The target, bacterial UPF0102 protein E4H23_08640: MDKKTIGLNGEQAAAAYLKNKGFKIIQANYRMAGAEVDIIASTGDILCFIEVKTRKTCDYGAPEAFVTRAKQLKIIRAAKVFSARKPYRQYRVRFDVVSVLRSTDAMACDHLENAFEE

The starting design, a 67-residue minibinder: RRRPRLLPAQIFVPDEDGELVALDVIFDRRTRIATVFETGRPERAVRIKLKGPPETPHDLFRALLAQ

A model of the two together, with the target as the first chain:
Amino acid sequence: MDKKTIGLNGEQAAAAYLKNKGFKIIQANYRMAGAEVDIIASTGDILCFIEVKTRKTCDYGAPEAFVTRAKQLKIIRAAKVFSARKPYRQYRVRFDVVSVLRSTDAMACDHLENAFEE
Amino acid sequence: RRRPRLLPAQIFVPDEDGELVALDVIFDRRTRIATVFETGRPERAVRIKLKGPPETPHDLFRALLAQ
């Protein structure tokens, strides 16, 4: 079984995508109050809380950007705690999804800004 | 106004060390040409004519994989 030789993971691709778009990655895998935020990144005066959704190319028909309201509320709660910290209080908060489509040898990202709101 | 003429995408491929190399893709809906280049090196672009017009970055990725 040779799955480990590919070494591809959707969060790694999402982080690389965001860096290439000029985002500053602040933290990955932030956990608070039973919620986990995959990536926290900033662009200008915007602090983005980003959910990464990875799918294989053979997964046709699946909604790429859907985040349940229950999960949205968990992420929003975690974001309120994180953004209350002194260096982040002045940022505008945004919730994004990065959809990652993975093949055997490559990945592609589709970034949905403002995917949900409080 | 109609859909934008250019459809951008990024593709990530691992190098020998497992680090991701980013490729930029720009698909021109009018000419149906996808221009593919390593991020930061647009002078080394490869141009590929596609038969179907992909609608989204993921559609474009699937179309390029079929080449």

The site on the target combines a helical face (Q12, A13, A16, Y17, N20), strands (R55, S99 to L101, M107 to D110) and nearby loops. The binder's first strand makes a backbone hydrogen bond to target M107, while its helix lies across target L101 and A108. All structures and binding effects here are computed predictions, not measurements.

Scoring I11Q+F12W suggests far poorer binding than the starting design. On the binder's first strand, I11 only grazes the target, while F12 rests against target A16, Y17 and C109. The variant has no reliable pose. Tryptophan may be too bulky here, but its effect cannot be separated from the glutamine's.

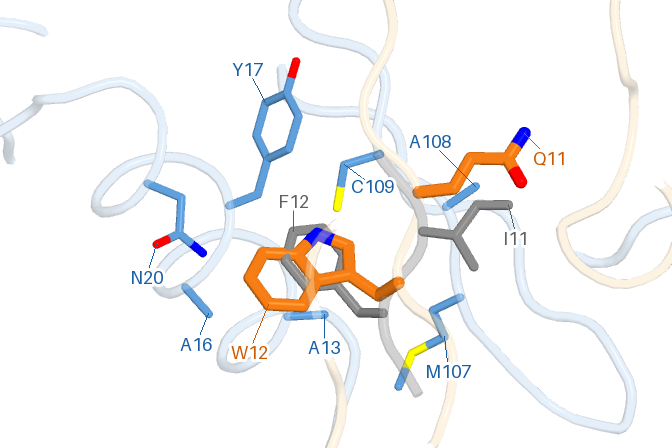
Binder I11Q+F12W near target A16, Y17 and C109, with old side chains gray, new ones orange and target residues blue. Here and below, any dashes link polar atoms that lie close in one sampled model; the text goes by what most predictions agree on, which may be fewer bonds.

The I11Q+F61L variant's predicted affinity sinks far below the running best. F61, on the binder's helix, covers a patch that includes target L101, A106 and A108. Leucine may fill it less well, though I11Q could also be why no convincing complex emerges.

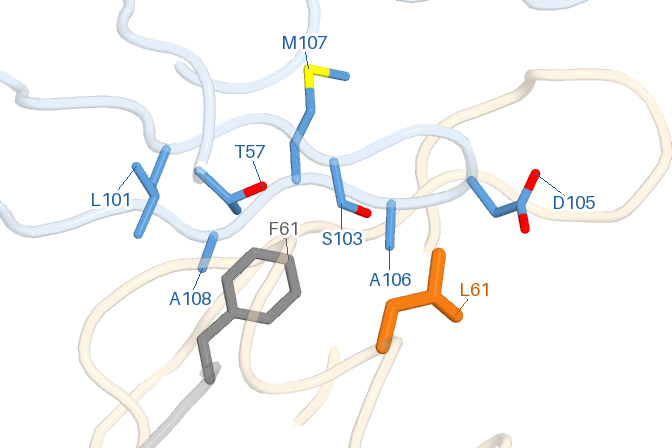
Binder F61L laid onto the earlier pose, beside target L101, A106 and A108.

Computed for Q10K: essentially unaltered binding. Lysine in this binder loop leans on target Y17 and N20 just as glutamine does, so the added charge seems to bring little. The starting design stays.

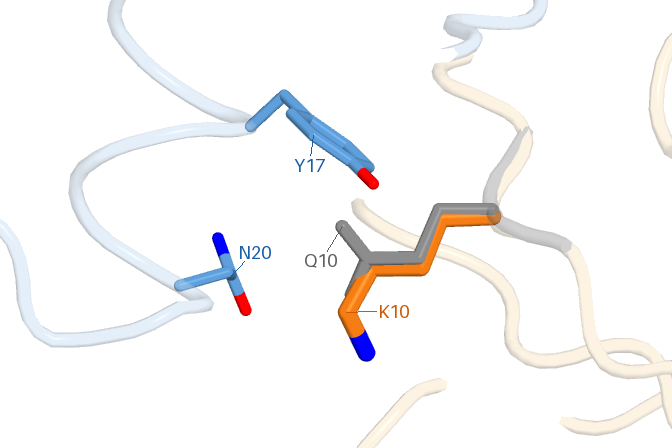
Binder Q10K beside target Y17 and N20.

The Q10W+R62Y variant is predicted to leave this binder better able to bind, and it becomes the running best. The broad ring of W10 keeps target Y17 and N20 and also reaches K21. On the binder's helix, Y62 trades arginine's contacts with target T57 and L101 for packing against target Y60. Binder G18 also gains a backbone hydrogen bond to target Q12. Added aromatic surface may help, but neither substitution can claim the credit alone.

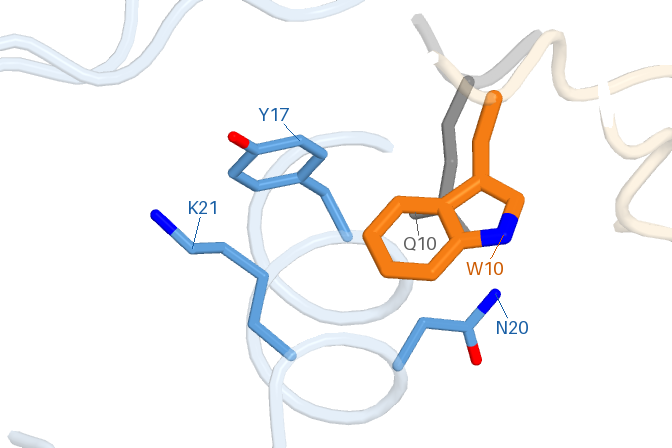
Binder Q10W with target Y17, N20 and K21.

For the H58F variant, modelled affinity declines sharply. The binder's helical H58 hydrogen-bonds to the backbone of target S99 and A108. Phenylalanine cannot make those bonds, which may be why, in this sequence, it leaves the binder without a dependable pose.

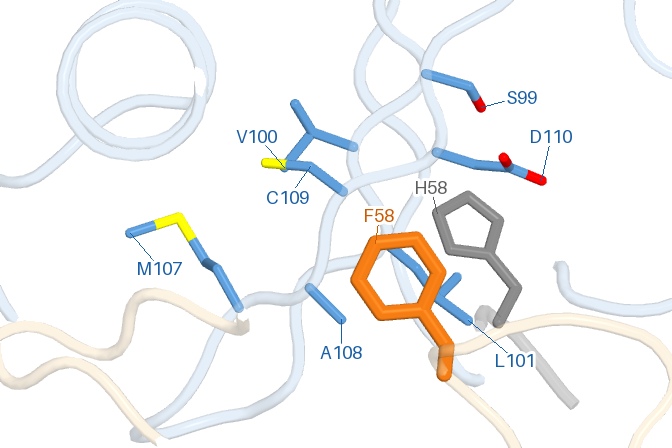
Binder H58F laid onto the earlier pose, among target S99, L101, A108 and D110.

It would seem that F12L+L65Q leaves predicted affinity much lower. L12 keeps the backbone bond to target M107 but touches A13 in place of A16, Y17 and C109. On the binder's helix, Q65 loses leucine's hold on target T57 and S103, and the whole pose shifts. Either loss of packing could be responsible.

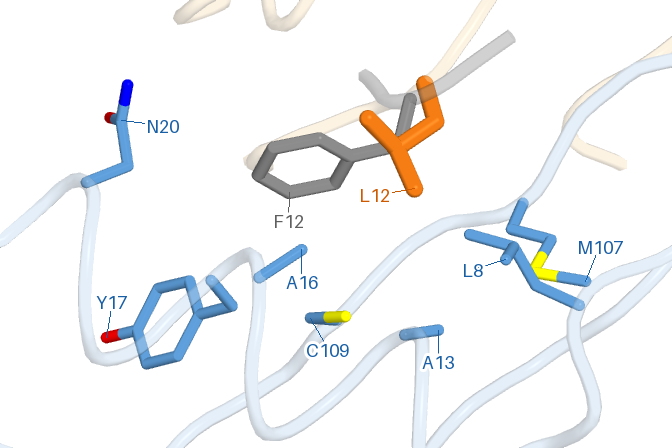
Binder F12L with target A13, A16, Y17 and M107.

Scoring P57R+F61A suggests much poorer binding, with no trustworthy pose. Alanine removes the ring that covers target L101 and A108, a plausible cost. Binder P57 only brushes target C109 and D110, but replacing a proline could also alter the helix.

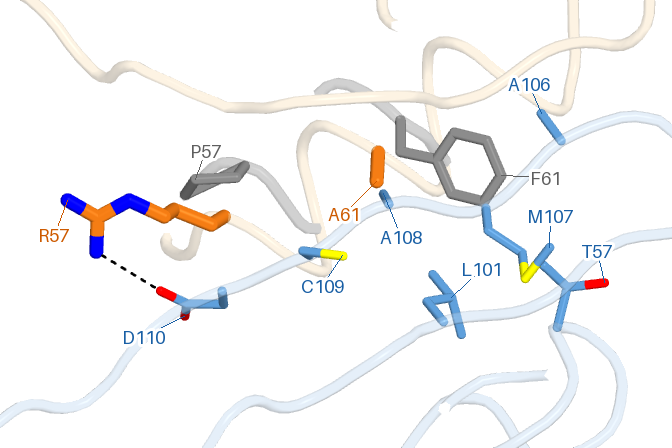
Binder P57R+F61A near target L101, A108, C109 and D110.

The F12H+D59M variant's computed affinity falls far below the running best, and its placement is uncertain. Histidine brings a more polar ring to target A16, Y17 and C109, while methionine removes the helix carboxylate that hydrogen-bonds to target Y60. Both could hurt.

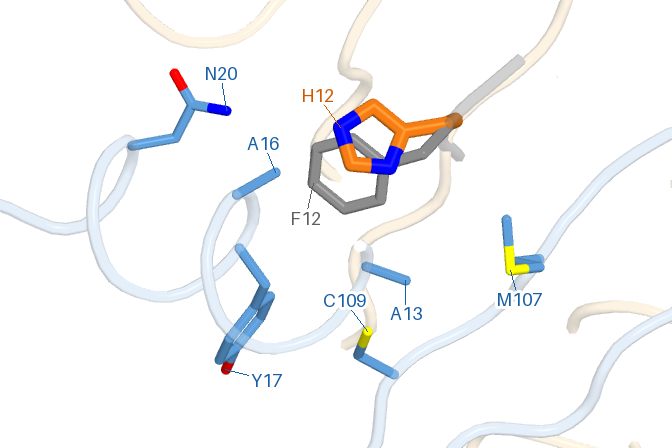
Binder F12H beside target A16, Y17 and C109.

Computed for E19M+L65A: much weaker binding, without a settled pose. E19, on the binder's second strand, hardly meets target Q12, whereas L65 sits against target T57 and S103. Shortening the leucine is the more obvious suspect, though the pair does not prove it.

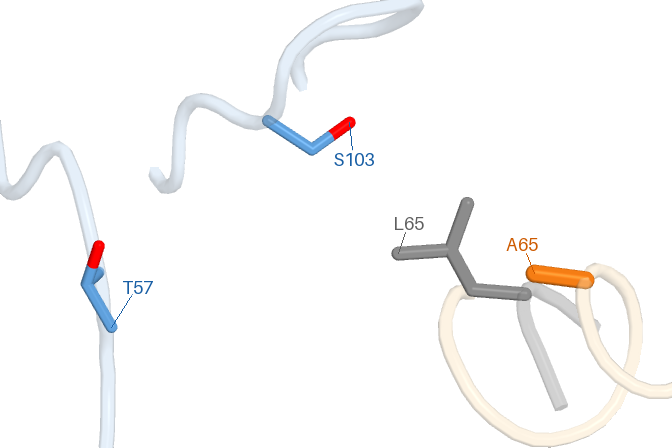
Binder L65A with target T57 and S103.

The L65N variant is expected to leave this binder far less able to bind. This substitution alone is enough to lose a credible pose. Asparagine is close to leucine in size but polar and less suited to a helix, suggesting that nonpolar packing on target T57 and S103, helix stability, or both matter here.

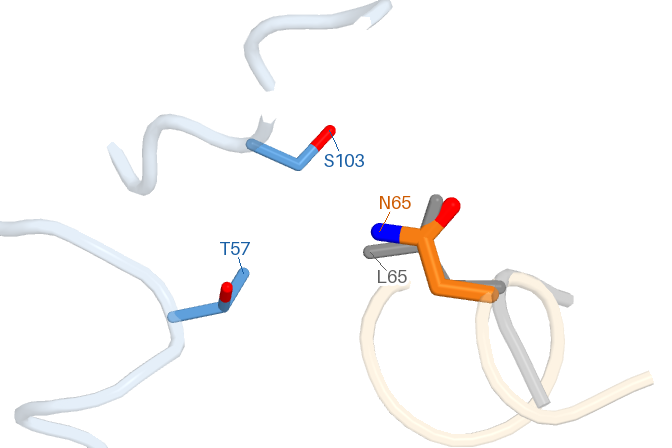
Binder L65N with target T57 and S103.

For the V13R+H58F variant, predicted affinity improves, and both substitutions carry forward. R13, on the first strand, touches target A106 as valine does. F58 gives up histidine's hydrogen bonds but lies against target P63, S99, L101, A108 and D110. Meanwhile binder W10 leaves the target helix to make a backbone hydrogen bond with target C109, binder I11 meets target A108, and binder F12 reaches target N20.

Since H58F alone fares badly, R13 appears to make it acceptable, perhaps by favoring an arrangement with longer strand pairing. The arginine's own contact does not explain this.

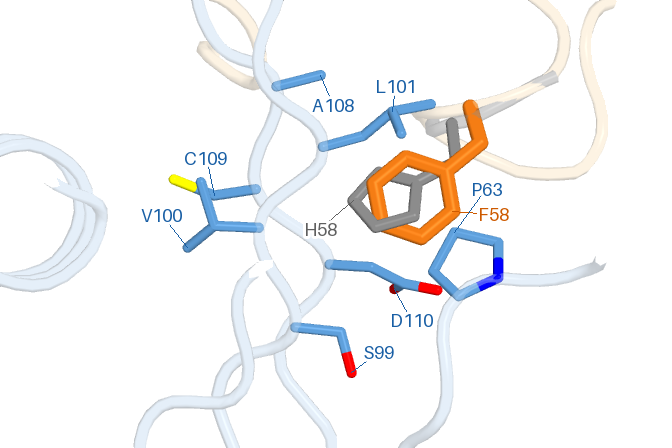
Binder H58F among target P63, S99, L101, A108 and D110.

It would seem that Y62R leaves modelled affinity higher, so the original arginine returns to the running best. It loses tyrosine's packing on target T57 and L101 and sits near the like charge of target R55, hardly an obvious advantage. The benefit may be indirect, since binder F58 now also reaches target V100 and C109. In this design, binder R13 forms a salt bridge with target D105.

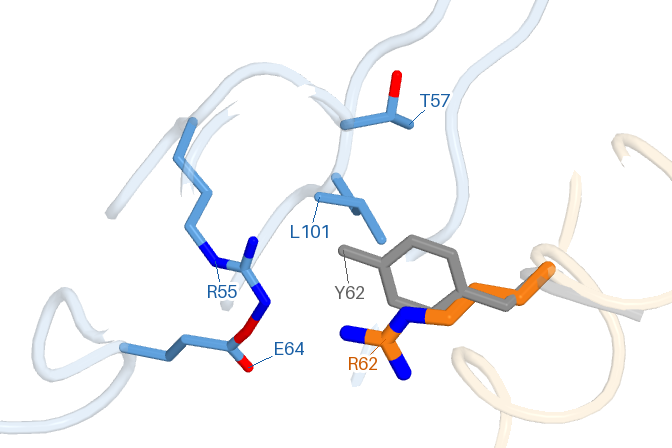
Binder Y62R near target R55, T57, E64 and L101.

Scoring A22S+A45R suggests far poorer binding. Position 22, on the binder's second strand, skims target N20 before and after, and loop position 45 has no lasting contact either way. Elsewhere, binder I11 loses target A108 and binder L20 moves from target M107 to L8, hinting at an indirect disturbance.

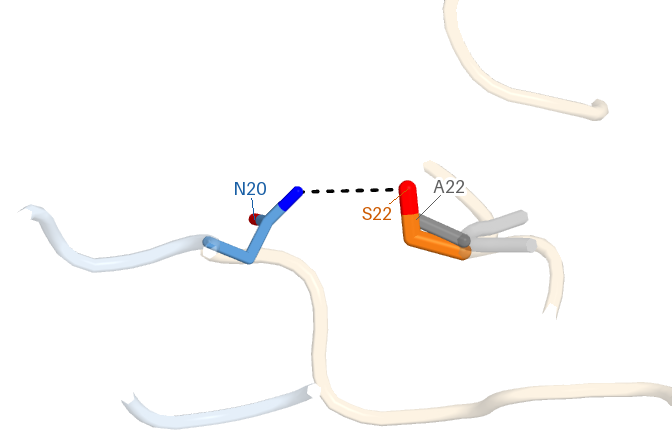
Binder A22S beside target N20.

The A22S+K51P variant's predicted affinity drops far below the running best. S22 still just grazes target N20, and loop position 51 stays off the interface. Binder R13 loses its salt bridge, and binder L20 loses target Q12 and M107. The shared serine is a suspect, although proline could also strain the loop.

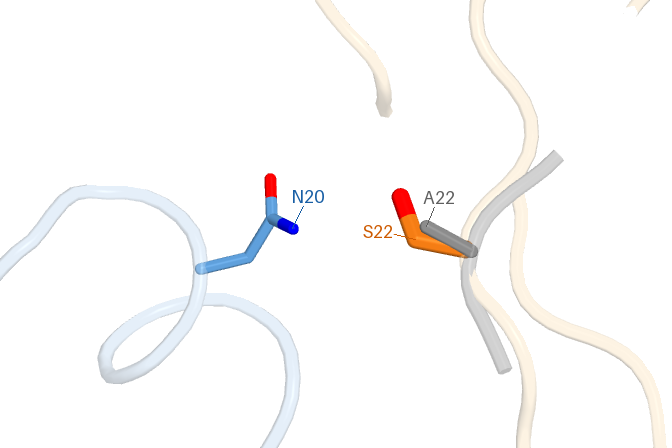
Binder A22S, from the A22S+K51P variant, near target N20.

Computed for A22S alone: much weaker binding, so serine is sufficient for a drop like the previous two. Its slight contact with target N20 is unchanged, yet binder I11, F12 and R13 lose their respective contacts with target A108, N20 and D105. A hydroxyl here may upset how the binder's strands sit.

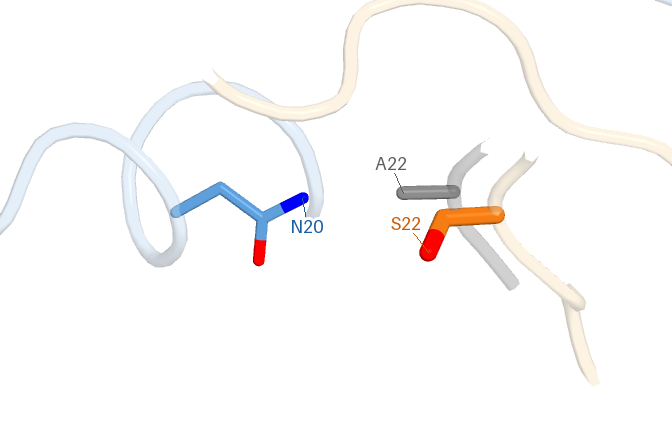
The single binder substitution A22S next to target N20.

The W10V+F58R variant is predicted to leave this binder much less able to bind, with no clear pose. Arginine puts a charge where F58 covers target V100, L101, A108 and C109, a likely mismatch despite nearby D110. Valine could in principle keep W10's backbone bond, but its share of the loss is unknown.

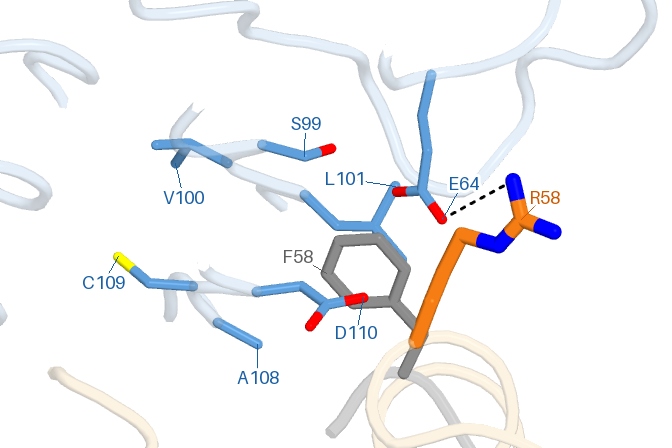
Binder F58R among target V100, L101, A108, C109 and D110.

For the T39V variant, computed affinity declines steeply. Neither side chain in this binder loop holds a contact with the target, though binder I11, F12 and P57 each lose one. Direct contacts offer no explanation; threonine's hydroxyl may support the binder's own fold.

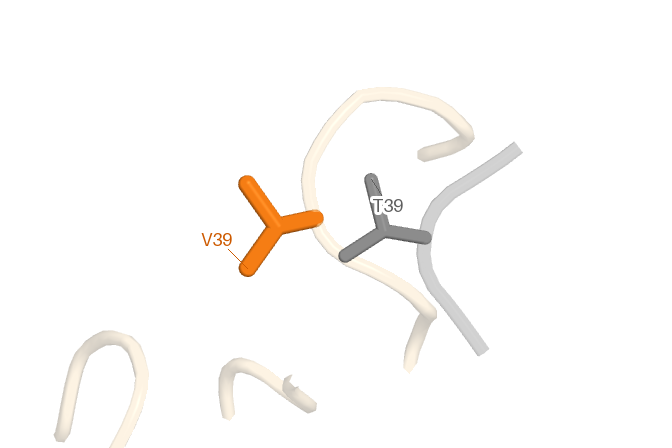
Binder T39V, with no target residue close enough to draw.

It would seem that R41K+P53S leaves predicted affinity about where it was, and neither substitution is kept. Both loop positions stay clear of the target. Elsewhere, gains and losses may offset each other: binder W10 regains target Y17 and K21, for example, while binder I11 loses target A108.

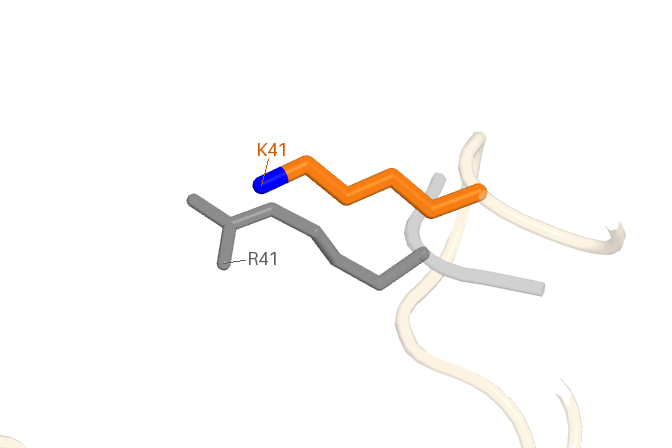
Binder R41K, with the old binder laid onto the new pose and no target residue in range.

The best design overall carries Q10W+V13R+H58F and is predicted to bind far better than the start: RRRPRLLPAWIFRPDEDGELVALDVIFDRRTRIATVFETGRPERAVRIKLKGPPETPFDLFRALLAQ

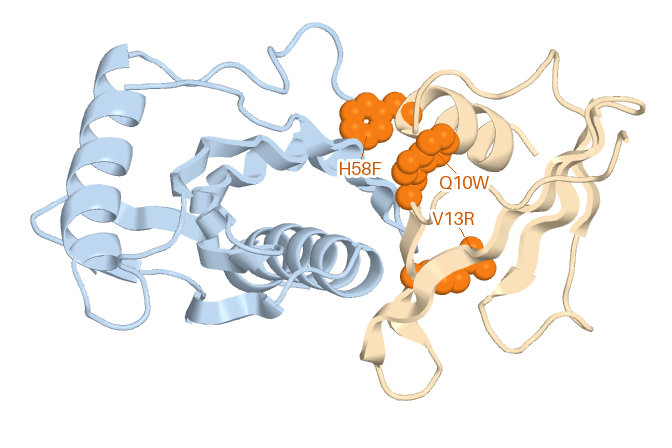
The final complex, with the target pale blue, the binder pale orange and side chains that differ from the start as orange spheres.

The predictions favor a binder that pairs a strand with this target and packs nonpolar side chains around it. Binder W10 and F12 supply backbone hydrogen bonds to target C109 and M107, while the F12 ring and L20 cover the target helix, and arginine at 13 reaches target D105. On the binder's helix, they favor phenylalanines at 58 and 61 over target L101 and A108, leucine at 65 against target T57 and S103, and arginine over tyrosine at 62 in the final context. F58 is favored only alongside R13.

They disfavor asparagine at binder position 65, serine at 22 and valine at 39, even though the last two have little or no contact with the target. Every variant replacing binder F12 or F61 also fares badly, though always with a second substitution present, so keeping both rings is the cautious choice.